# Substitutions in an antibody Fv against the restriction enzyme NspV

A proline in a surface loop of the type II restriction enzyme NspV, from Nostoc, lies where the two chains of a designed antibody Fv meet, and both pack against it. All structures and effects on binding described here are computed predictions, not measurements.

Target: TILTIEALRTEAAIFSAAESIHPEPLLYGVTDGKAVGTYIEQKFRLYLKEHYEFVQGNSASGIDFPGLLVDVKVTSIRQPQSSCPFKSARQKIFGLGYSLLIFVYDKIDNSTNRTATLNILHTIYVSAERTADFQMTRGIRNILANEGNKDDLIAFMSDRNLPVDEIEAGNVADEILRNPPMQGFLTISNALQWRLQYGRVIERAGQEDGILTVYRNNP

Starting design: VH: QVQLVESGGGVVQPGRSLRLSCTASGFTFSDYTMHWVRQAPAKGLEWVAVIWHDGSIKWYADSVKGRFTFSRDNSQDTLYLQLNSLRPEDTAVYYCARHPLRMGPKYGAFDIWGQGTMVTVSS VL: AIRMTQSPSSFSASTGDRVTITCRASIDIRSVVAWYQQKSGKAPKFLIYYASTLQSGVPSRFSGSGSGTDFTLTINSLQSEDFATYYCQQGFSVPFTFGQGTRVEIT

Numbering runs sequentially along each chain and follows no antibody scheme. Antibody residues are labelled heavy or light, and unlabelled residues, such as that proline, Pro23, belong to the target. Each mutant is built on and compared with the current lead, initially the starting design.

## Tryptophan in place of heavy Tyr107, methionine in place of light Phe92

This pair of substitutions appears to impair predicted binding and is dropped. In CDR-H3, the tyrosine lies against His22, Pro23 and Pro25; tryptophan loses Pro25 but hydrogen bonds to the Pro23 backbone. In CDR-L3, methionine keeps the phenylalanine's contacts with Pro23 and Thr115 but loses Asn113. Thinner packing may be the cause, though neither substitution can be blamed alone.

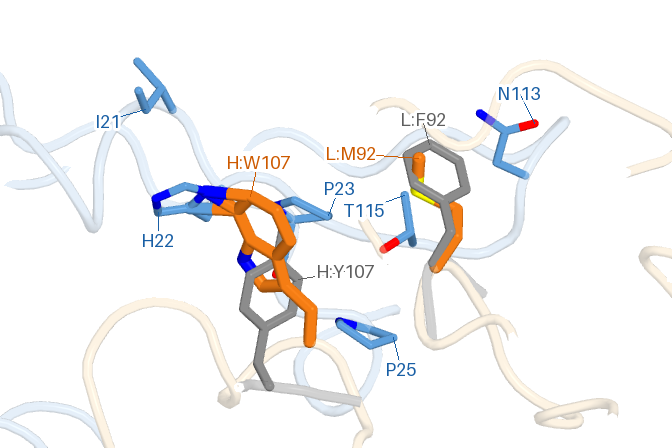
Tryptophan at heavy 107 and methionine at light 92 (orange) overlay the old side chains (gray) near target His22, Pro23, Pro25, Asn113 and Thr115 (blue). Throughout, dashed lines are the polar contacts of just the one model drawn; the text goes by what most predictions agree on, which may be fewer bonds.

## Asparagine in place of heavy Met103, glycine in place of light Ser93

The binder with both substitutions is predicted to underperform the current lead by a wide margin and is set aside. No reliable bound structure emerges, so only the old contacts offer clues. The CDR-H3 methionine rests on Phe15, Ala18 and Tyr47, a largely nonpolar patch that may suit an amide poorly. The CDR-L3 serine hydrogen bonds to the backbone of Asn113 and Arg114, using a hydroxyl that glycine lacks.

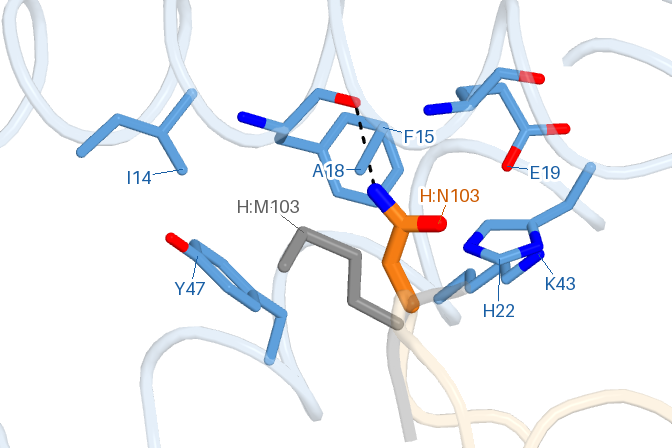
Asparagine at heavy 103 is shown with target Phe15, Ala18, Glu19 and Tyr47.

## Tyrosines in place of light Val32 and light Phe92

With these two tyrosines, the binder is expected to bind more tightly, and it becomes the current lead. Their partners are unchanged: light 32, in CDR-L1, meets Pro23, while light 92 meets Pro23, Asn113 and Thr115. Aromatic rings stack well on proline, so fuller coverage of Pro23 is a plausible reason, but the credit belongs to the pair.

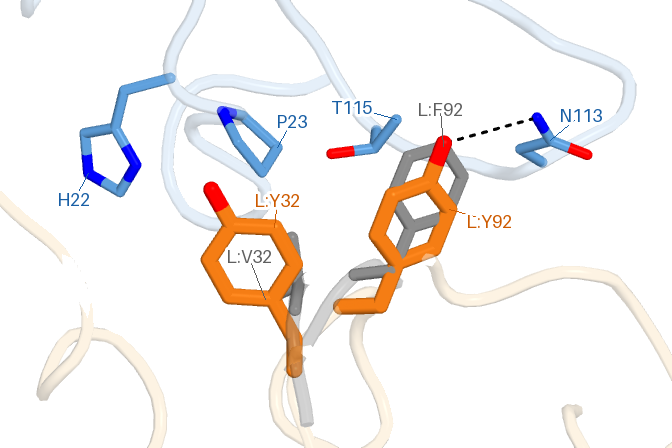
Tyrosines at light 32 and light 92 are shown with target His22, Pro23, Asn113 and Thr115.

## Glutamate in place of heavy Leu101

Predicted binding by this mutant resembles that of the current lead, so leucine stays. The leucine, in CDR-H3, lies against Tyr39 and Leu46 on a target helix, whereas glutamate only grazes Leu46. That packing seems to contribute little in this background.

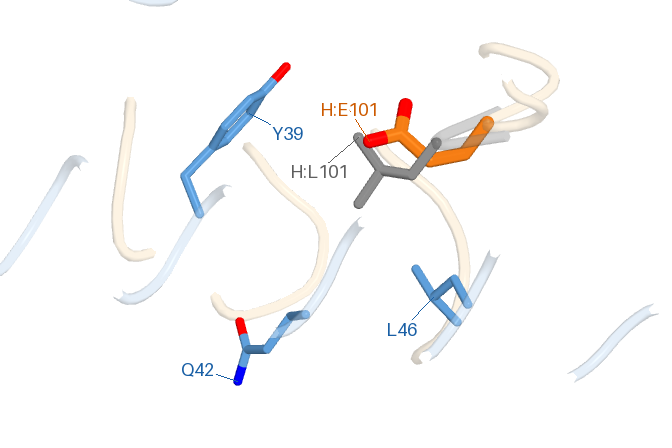
Glutamate at heavy 101 is shown with target Tyr39, Gln42 and Leu46.

## Tyrosine in place of heavy Thr33

This substitution appears to improve predicted binding and is carried forward. The short threonine in CDR-H1 scarcely reaches Leu26, while tyrosine packs against both Leu26 and Tyr39. The larger ring probably fills space between these two hydrophobic side chains.

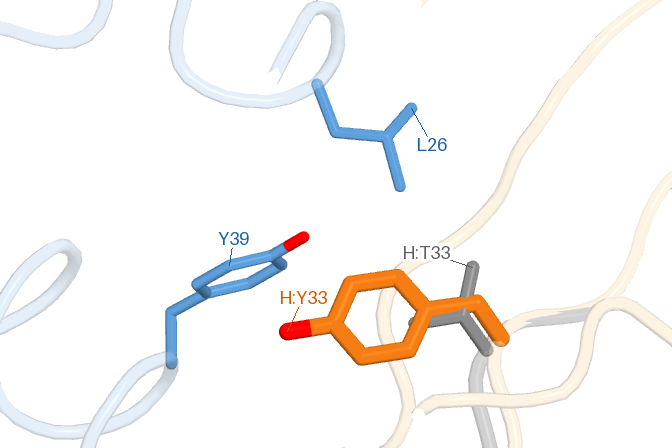
Tyrosine at heavy 33 is shown with target Leu26 and Tyr39.

## Leucine in place of light Gly91

The binder with leucine at this CDR-L3 position matches the current lead in computed binding and is not kept. Like glycine, leucine only brushes Pro25, so the added bulk finds little target surface to cover.

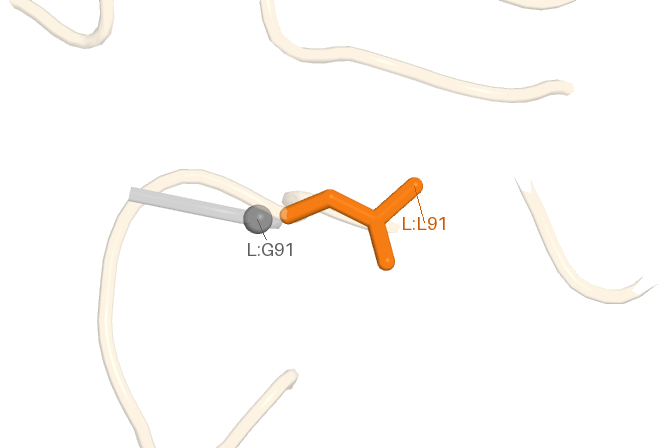
Leucine at light 91 is shown with no target residue close enough to draw.

## Tyrosine in place of light Gly91

With tyrosine here, the binder is expected to bind about as tightly, and the current lead stands. Even this long side chain makes only marginal contact with Pro25.

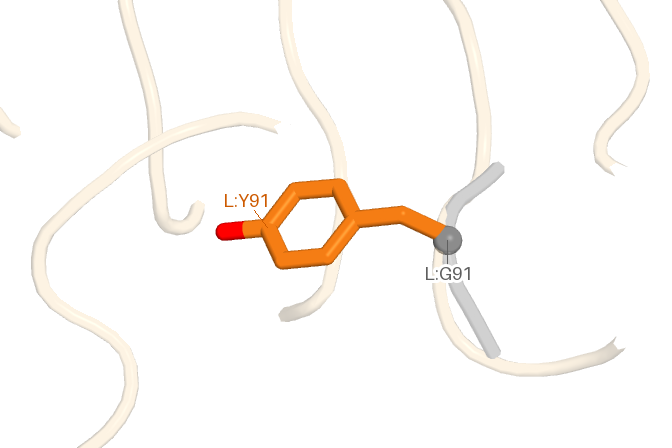
Tyrosine at light 91 is shown with no target residue close enough to draw.

## Tyrosine in place of heavy His53

Modelled binding by this mutant trails that of the current lead, so histidine stays. The histidine, in CDR-H2, packs against Gln42 and hydrogen bonds to it. Tyrosine contacts Thr38 and Gln42 without that bond, and its extra length may be awkward so near the helix.

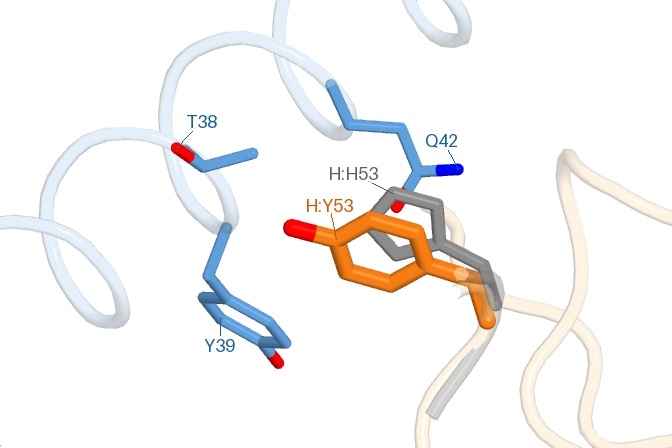
Tyrosine at heavy 53 is shown with target Thr38, Tyr39 and Gln42.

## Lysine in place of heavy His53

Lysine appears to impair predicted binding severely and is rejected. The complex is too uncertain for new contacts to be read. A flexible, positively charged chain may be a poor replacement for a flat ring beside a helix that already carries Lys43, Arg45 and Lys49.

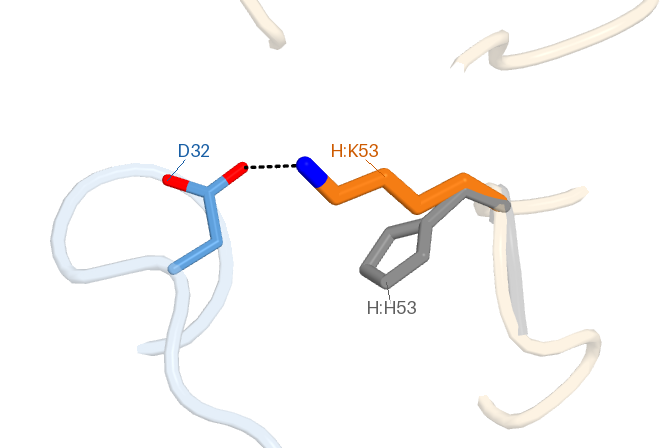
Lysine at heavy 53 is shown with target Asp32, the old binder laid onto the new pose.

## Phenylalanine in place of heavy His53

The binder with phenylalanine is predicted to match the current lead, which is retained. Like tyrosine, phenylalanine contacts Thr38 and Gln42 and forms no hydrogen bond. The histidine's bond therefore seems dispensable, and tyrosine's penalty more likely comes from accommodating its hydroxyl.

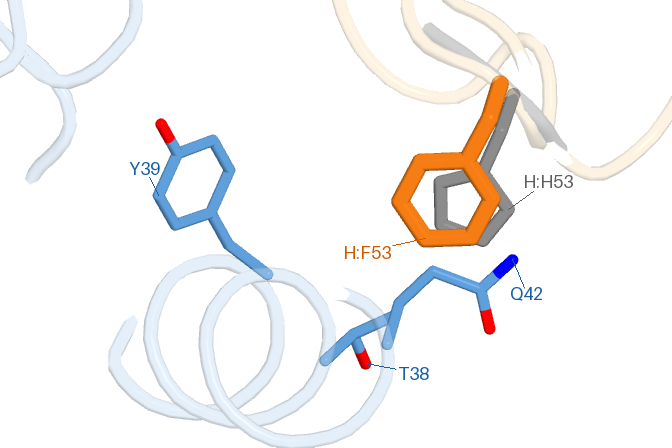
Phenylalanine at heavy 53 is shown with target Thr38, Tyr39 and Gln42.

## Phenylalanine in place of light Gly91

With this substitution, the binder is expected to bind slightly more tightly, and it becomes the current lead. The ring, like glycine, hardly touches Pro25. Nearby, light Phe96 gains contact with Leu26 as heavy His99 loses it. These contacts do not clearly explain why phenylalanine helps when leucine and tyrosine do not.

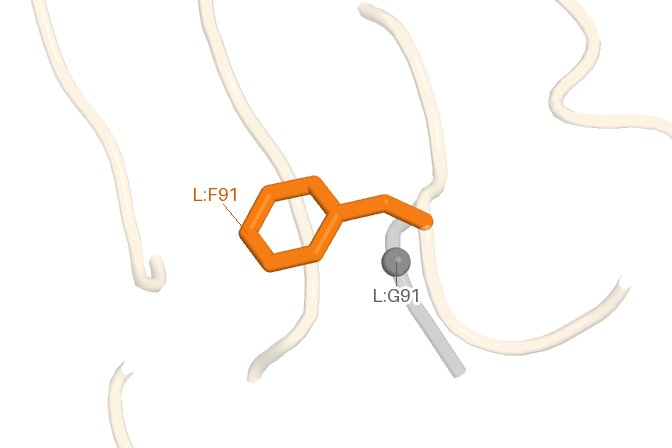
Phenylalanine at light 91 is shown with no target residue close enough to draw.

## Threonine in place of heavy Met103

Computed binding by this mutant resembles that of the current lead, and methionine stays. Methionine covers Phe15, Ala18, Glu19 and Tyr47. Threonine loses Ala18 but keeps both aromatic partners and hydrogen bonds to Glu19, which may offset its smaller surface.

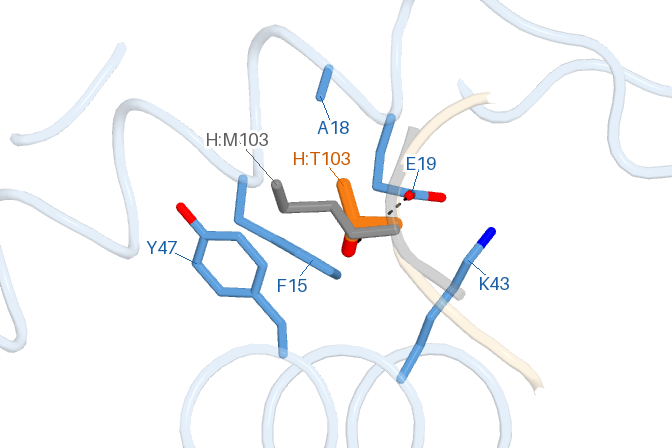
Threonine at heavy 103 is shown with target Phe15, Ala18, Glu19 and Tyr47.

## Leucine in place of light Tyr92

Leucine appears to have no appreciable effect on predicted binding and is not adopted. It gives up the tyrosine's contact with Asn113 while holding Pro23 and Thr115. An aromatic ring thus seems optional at this position.

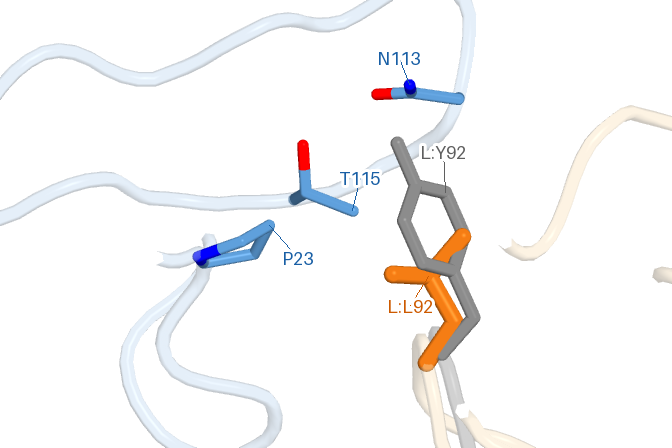
Leucine at light 92 is shown with target Pro23, Asn113 and Thr115.

## Glycine in place of light Ser93

The binder with this glycine matches the current lead in modelled binding, so serine stays. Serine hydrogen bonds to the Asn113 backbone and rests against Arg114, whereas glycine only skims the area. Since that loss is tolerated, asparagine at heavy 103 is the likelier cause of the earlier double mutant's large drop, although the backgrounds differ.

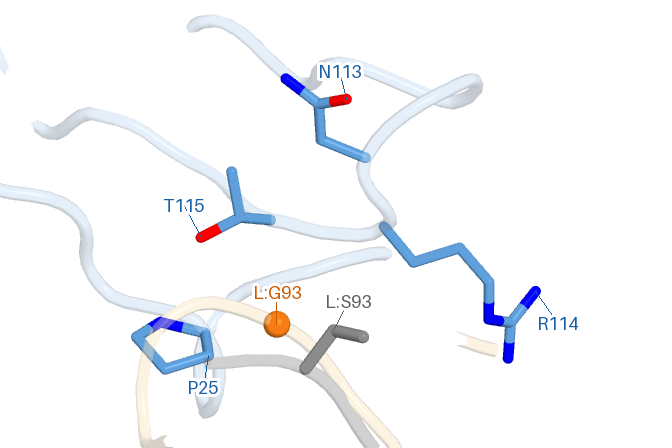
Glycine at light 93 is shown with target Pro25, Asn113, Arg114 and Thr115.

## The final design and what NspV favors

The best design carries tyrosines in place of heavy Thr33, light Val32 and light Phe92, and phenylalanine in place of light Gly91. It is predicted to bind far better than the starting design, with a confidently modelled interface.

Final design: VH: QVQLVESGGGVVQPGRSLRLSCTASGFTFSDYYMHWVRQAPAKGLEWVAVIWHDGSIKWYADSVKGRFTFSRDNSQDTLYLQLNSLRPEDTAVYYCARHPLRMGPKYGAFDIWGQGTMVTVSS VL: AIRMTQSPSSFSASTGDRVTITCRASIDIRSYVAWYQQKSGKAPKFLIYYASTLQSGVPSRFSGSGSGTDFTLTINSLQSEDFATYYCQQFYSVPFTFGQGTRVEIT

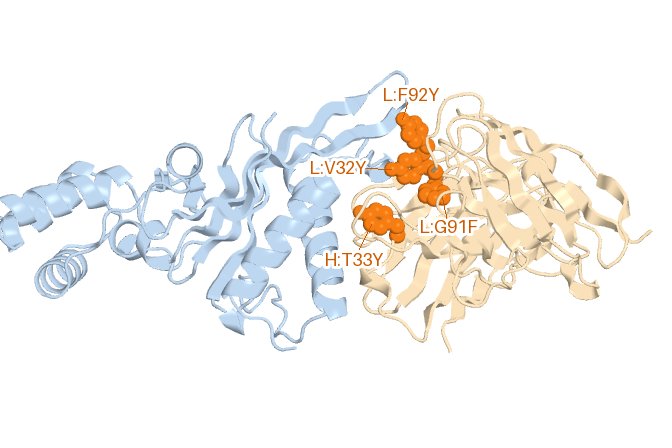
The whole final complex shows the target in pale blue, the binder in pale orange and the side chains that differ from the start as orange spheres.

The predictions favor broad, mostly aromatic packing on two neighboring surfaces. On one, light Tyr32 and light Tyr92 cover Pro23, although leucine also serves at light 92. On the other, heavy Tyr33 spans Leu26 and Tyr39, supported by heavy Trp52 and light Phe96, neither of which is varied here. Phenylalanine at light 91 adds a slight predicted benefit with little direct contact.

Along the helices, the predictions favor histidine or phenylalanine at heavy 53, against Gln42, and a side chain at heavy 103 that keeps contact with Phe15 and Tyr47, as methionine and threonine do. Heavy 101 and light 93 each tolerate a loss of contacts. The changes to avoid are tyrosine and especially lysine at heavy 53, probably asparagine at heavy 103, and the pairing of tryptophan at heavy 107 with methionine at light 92.